A binder for this site on the beta-lactamase HcpA must cover a largely helical surface where aromatic and aliphatic side chains lie among polar and charged ones. Burying the greasy groups is generally favorable, but polar groups covered along with them need partners to replace the water they lose.

Target sequence: MYRTGKGIKQDDFKAVKFYQKACDLKSGSGCFNLGIMYRTGKGIKQDDFKAVKFYQKACDLKSGSGCVNLGFMYELARALNKMILKQ

Starting design, a 92-residue minibinder: HNTREERRETRRLKRRARRTLRRARRAVKKLRRLFDKRDIPSDFVLKTFKYYEKKVKNIDDETSVLEARQVLDNVESFLQILEEAIEKVEAA

Predicted starting complex, target first:
Amino acid sequence: MYRTGKGIKQDDFKAVKFYQKACDLKSGSGCFNLGIMYRTGKGIKQDDFKAVKFYQKACDLKSGSGCVNLGFMYELARALNKMILKQ
Amino acid sequence: HNTREERRETRRLKRRARRTLRRARRAVKKLRRLFDKRDIPSDFVLKTFKYYEKKVKNIDDETSVLEARQVLDNVESFLQILEEAIEKVEAA
């Protein structure tokens, strides 16, 4: 992300808090953006399991981006498992 | 209505998203080639790229700065995931 410096870290932290509130209020886009923050580790500790959780919630709330990201991560994980474990 | 400054920022964000998409397109091609060598279906990678390509194309002067930033962040996250996947496959 192009955000660097001290003021930008505070913006990411504030963005996470805003997205959490939006997700709690059943905003699909809020849940989706919270998932992105967890995926990237911006404003919060990086955590792919939580990113998937919030993409799922976003998808359940009819966020198209949430559904697309969730599907991609599942299919990618399956493909990578075949690549890595395959002989 | 977006102000003049907001339209300038949205256009800047769209240009950056386009550059990130070009990098993502190259990463998609590379990852699909790696999957193809092992007979692993990879159309889902291209479908996801097409989805993001459409989201960036739809950024215009009526798009808020916040929405444009969200699209850029999404595309950058997608590229990062692709690059991580390529590293894993090449290390295997």

All structures and binding outcomes described here were predicted by computation, and none was measured. Each variant was made from the running best and compared with it. Swaps always refer to the binder, and target residues are identified as such.

Y51M/L72W ranked worse than the starting design and was dropped. Tyr51, in the binder's second helix, had hydrogen-bonded to target Ser65, including its backbone, while lying against target Val68. Methionine kept only the Val68 contact, and Trp72 merely grazed target Lys42. Loss of the tyrosine hydroxyl was a plausible cost, although binder Ile81 also lost its contacts with target Arg39 and Phe72.

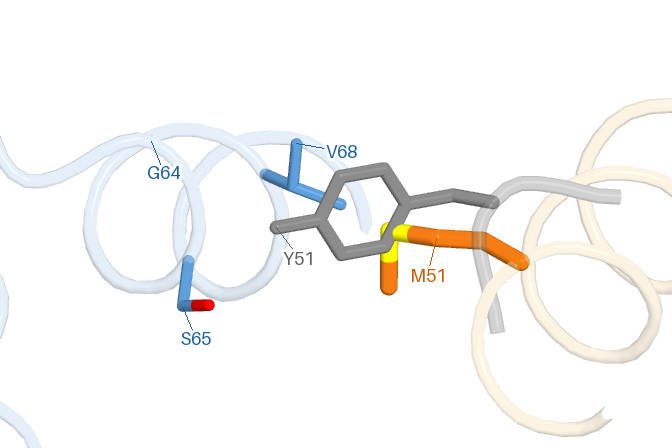
Y51M beside target Gly64, Ser65 and Val68, with the old side chain in gray, the new one in orange and target residues in blue. Each close-up shows one of several predicted models, with close polar atoms joined by dashes; the text goes by what most predictions agree on, which may be fewer bonds.

Q70E/I81V was predicted to improve binding and became the running best. Both swaps lay in the third helix. Gln70 had rested against target Asn33, and glutamate added a hydrogen bond to it. Val81 retained the isoleucine's contacts with target Arg39 and Phe72 and also met Met73, perhaps because a smaller side chain let the helix settle differently. Either swap could have supplied the gain.

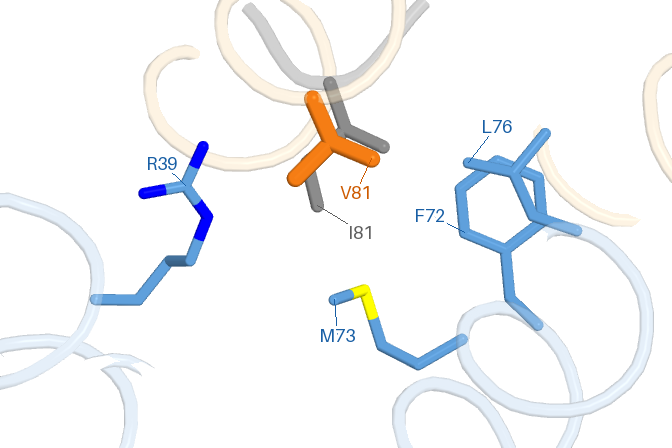
I81V with target Arg39, Phe72, Met73 and Leu76.

The calculation favored F44K/Y52L/D60T, and all three swaps were carried forward. Phe44, in the second helix, had covered target Phe72, Glu75, Leu76 and Ala79. Lysine instead lay along target Gly71 and Glu75. Binder residues 43 to 45 now made backbone hydrogen bonds with Glu75, and binder Val45 reached target Phe72. This rearrangement may have outweighed the loss of the ring and of Tyr52's hydrogen bond to target Asn69. Neither Leu52 nor the loop residue Thr60 made a lasting contact.

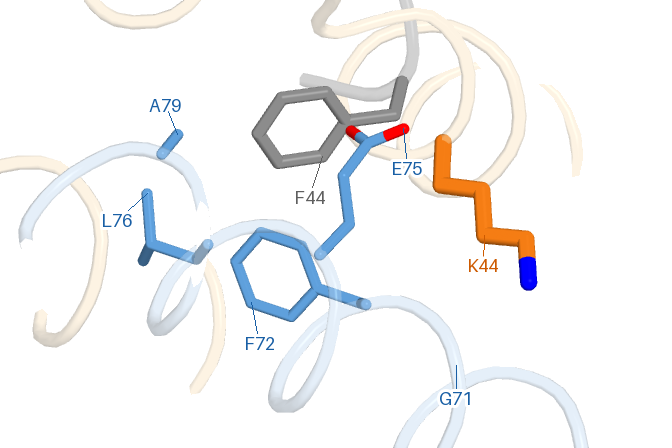
F44K with target Gly71, Phe72, Glu75, Leu76 and Ala79.

Y51Q/E70Q was predicted to be severely damaging, and no reliable complex emerged. It replaced both the tyrosine bonded to target Ser65 and the glutamate bonded to target Asn33. Because earlier designs had docked with Gln70, the loss of Tyr51 was the likelier cause, though it was not tested alone.

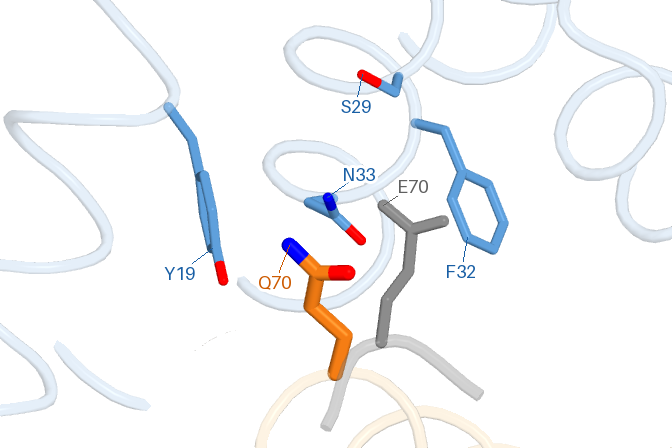
E70Q with target Tyr19, Ser29, Phe32 and Asn33.

R12Q/F35Y/F78A ranked far worse, with its placement on the target left uncertain. Arg12 had made no persistent contact, but Phe35, in the first helix, had sat against target Leu76, Ala79 and Met83, and Phe78 against target Phe72. Putting a hydroxyl into the former nonpolar patch or removing a ring from the latter could each explain the result.

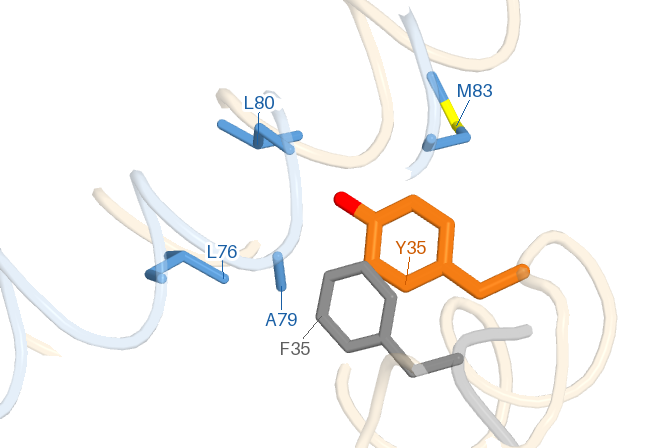
F35Y with target Leu76, Ala79, Leu80 and Met83.

With R38Q/E84Q, predicted binding was improved, making this the running best. Arg38, late in the first helix, had contacted target Met83. Glutamine kept that contact and also lay against target Lys86, with a backbone hydrogen bond to it. Gln84 gave up the glutamate's salt bridge to target Arg39, which gained a hydrogen bond from binder Ser77. Removing a positive charge near target Lys86 and a negative one near target Asp48 may have eased repulsion.

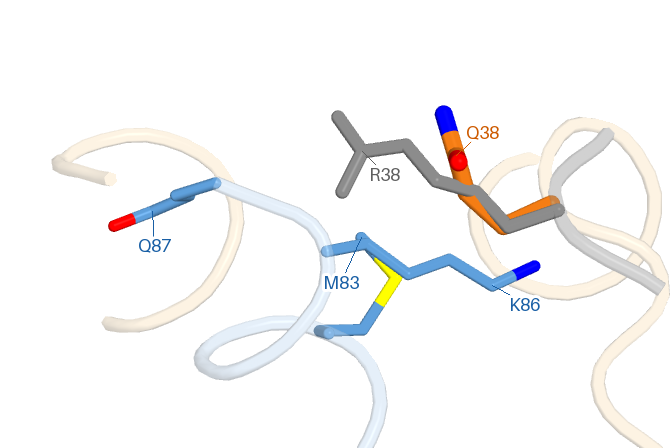
R38Q with target Met83, Lys86 and Gln87.

E9R/L66W was predicted to be tolerated, but offered no clear gain and was not kept. Arg9 lost the glutamate's faint contact with target Thr4. In the third helix, Trp66 exchanged the leucine's contact with target Arg3 for Met1 and Phe18, while binder Glu70 switched a hydrogen bond from target Tyr19 to Ser29. These trades apparently balanced.

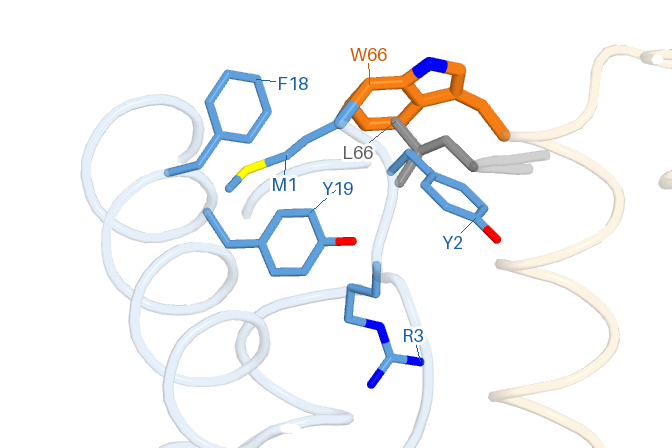
L66W with target Met1, Tyr2, Arg3, Phe18 and Tyr19.

Predicted binding was reduced by E6L/Q38F, which was discarded. Position 6 stayed clear of the target with either side chain. Phe38 still reached target Met83 but lost the glutamine's contact and backbone hydrogen bond with Lys86, and binder Phe35 parted from target Leu80. A rigid ring may have fitted this edge less well than a slender amide.

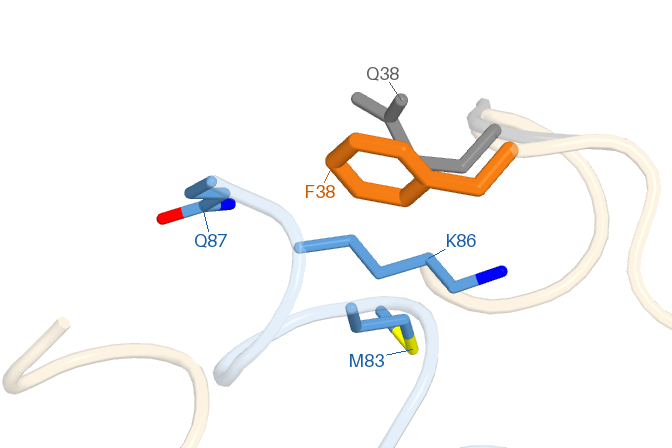
Q38F with target Met83, Lys86 and Gln87.

L31M/L66I was strongly disfavored by the calculation. Met31, like the leucine before it, only brushed target Leu76, and Ile66 lost the contact with target Arg3. Binder Phe35 and Gln38 also came away from target Leu80 and Lys86, respectively. New contacts at target Gly64 and Ser65 suggested that the binder had shifted, at the expense of its first helix.

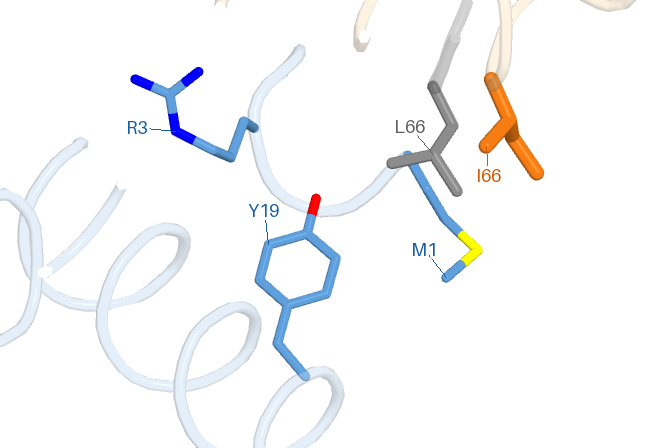
L66I with target Met1, Arg3 and Tyr19.

E9V/L31F was predicted to impair binding greatly. Val9 made no lasting contact. Phe31 engaged target Leu76 more fully than leucine had, but binder Phe35 lost that same partner, as though displaced. The salt bridge from binder Asp73 to target Lys42 and the Ser77 hydrogen bond to target Arg39 also disappeared, and new contacts with target Arg39 and Leu80 evidently did not compensate.

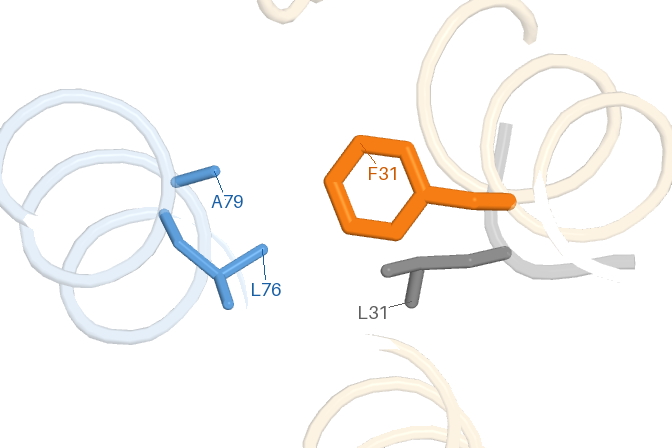
L31F with target Leu76 and Ala79.

D39Y/A85I ranked far below the running best and yielded no dependable binding arrangement. Ala85, in the third helix, had fitted against target Leu76 and Leu80, where a branched side chain may have lacked room. Asp39 had no regular target partner, but its replacement could have disturbed the loop after the first helix.

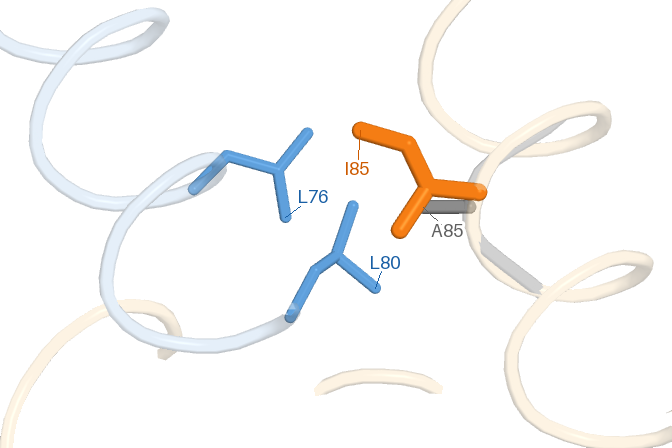
A85I, with the variant laid onto the earlier design's pose, beside target Leu76 and Leu80.

The calculation disfavored V45L/R69E. Leu45 preserved the valine's contact with target Phe72 and its backbone hydrogen bond to Glu75. Glu69 removed a like-charge pairing with target Arg3, yet formed no salt bridge and only skimmed Arg3 and Thr4, whereas arginine had lain against Arg3. Binder Phe35 and Gln38 again lost target Leu80 and Lys86, so any electrostatic relief seemed to be outweighed by poorer fit.

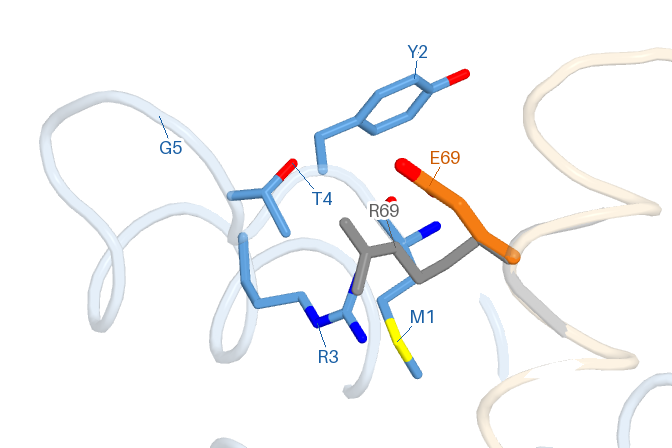
R69E with target Met1, Tyr2, Arg3, Thr4 and Gly5.

V65F/N74T ranked worse as well. Neither residue at binder position 65 engaged the target. Asn74, in the third helix, had touched target Phe32 and hydrogen-bonded to target Asn69. Threonine kept Phe32 and added target Ile36 but lost the bond, and binder Glu70 lost its bond to target Tyr19. The extra nonpolar contact apparently did not repay these polar losses.

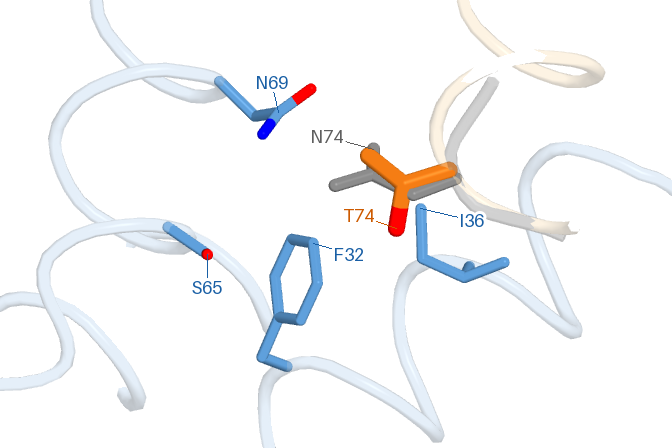
N74T with target Phe32, Ile36, Ser65 and Asn69.

For Y51T/A92H, predicted binding was sharply reduced. Threonine, much shorter than tyrosine, held neither target Ser65 nor Val68, so a hydroxyl alone seemed insufficient without the ring's reach. Hydrogen bonds from binder Asp43 to target Glu75 and binder Asn74 to target Asn69 also vanished. The terminal His92 met target Ile84 and binder Lys55 bonded to target Ser65, without rescuing the variant.

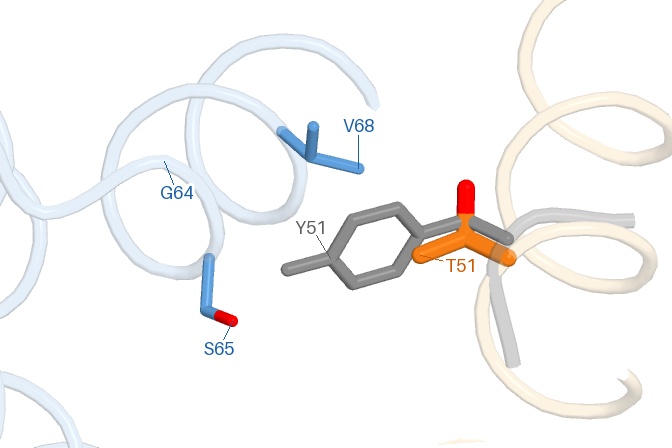
Y51T with target Gly64, Ser65 and Val68.

I40M/D73E was predicted to be highly damaging, and the complex could not be modelled with confidence. The loop residue Ile40 had nestled against target Ala79, Lys82 and Met83, while Asp73 had formed salt bridges with target Arg3 and Lys42. Both swaps preserved chemical class but lengthened the side chain, suggesting that geometry mattered at one or both positions.

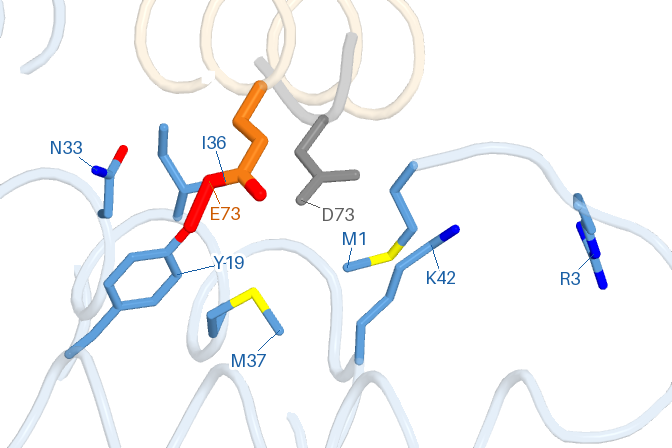
D73E with target Met1, Arg3, Tyr19, Asn33, Ile36, Met37 and Lys42.

L34S/D39E/K44E ranked much worse and produced no trustworthy docked structure. Leu34 had only lightly touched target Met83, and Asp39 had no consistent partner. Lys44, however, had lain along target Glu75, where a glutamate would be expected to meet repulsion. The accompanying swaps left that explanation unproven.

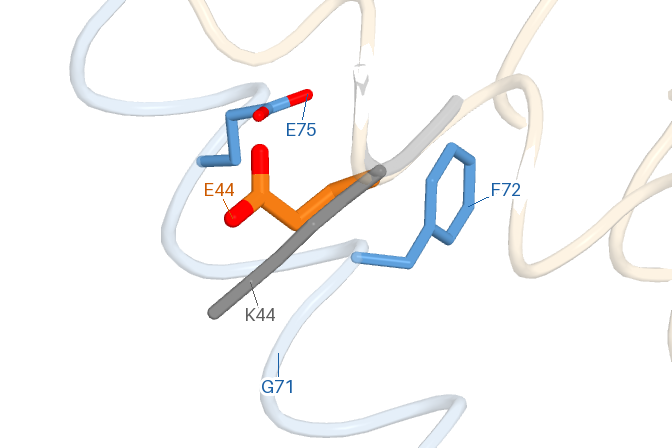
K44E, with the variant laid onto the earlier design's pose, beside target Gly71, Phe72 and Glu75.

The best design overall carried R38Q/F44K/Y52L/D60T/Q70E/I81V/E84Q. It ranked far better than the start, and its interface was predicted with confidence.

Final sequence: HNTREERRETRRLKRRARRTLRRARRAVKKLRRLFDKQDIPSDKVLKTFKYLEKKVKNITDETSVLEAREVLDNVESFLQVLEQAIEKVEAA

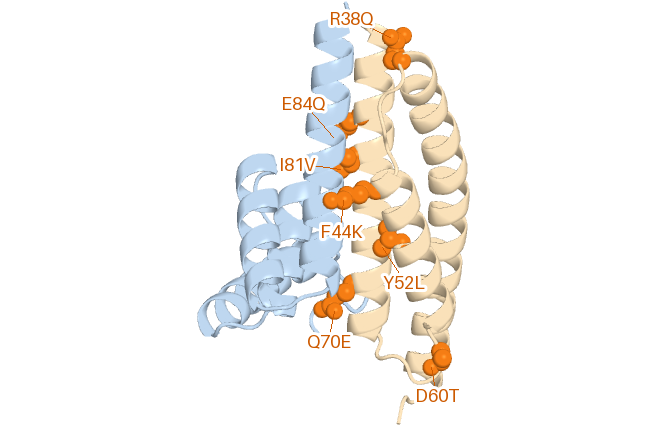
The whole final complex, with the target in pale blue, the binder in pale orange and side chains that differ from the start as orange spheres.

Taken together, the predictions favored closely fitted nonpolar side chains over the target's hydrophobic surface. Binder Phe35, Ile40, a small Ala85 and Val89 covered the patch formed by target Leu76, Ala79, Leu80 and Met83, while binder Val45, Thr48, Phe78, Val81 and Leu82 surrounded target Phe72. Tyrosine was preferred at binder position 51, where it could both bond to target Ser65 and rest on Val68.

Around these patches, the calculation favored matched polar groups: Gln38 by target Lys86, Lys44 and its neighboring backbone along target Glu75, Glu70 by target Tyr19 and Asn33, and Asn74 by target Asn69. Binder Asp73 and Glu76 supplied negative charge for the target's Arg3 and Lys42 region, and Ser77 and Gln80 bonded to target Arg39. Because swaps always came in groups, the warnings were tentative, but the predictions argued against replacing Tyr51 or Leu31, enlarging Ala85, lengthening Ile40 or Asp73, putting a ring at position 38, and placing an acid beside target Glu75.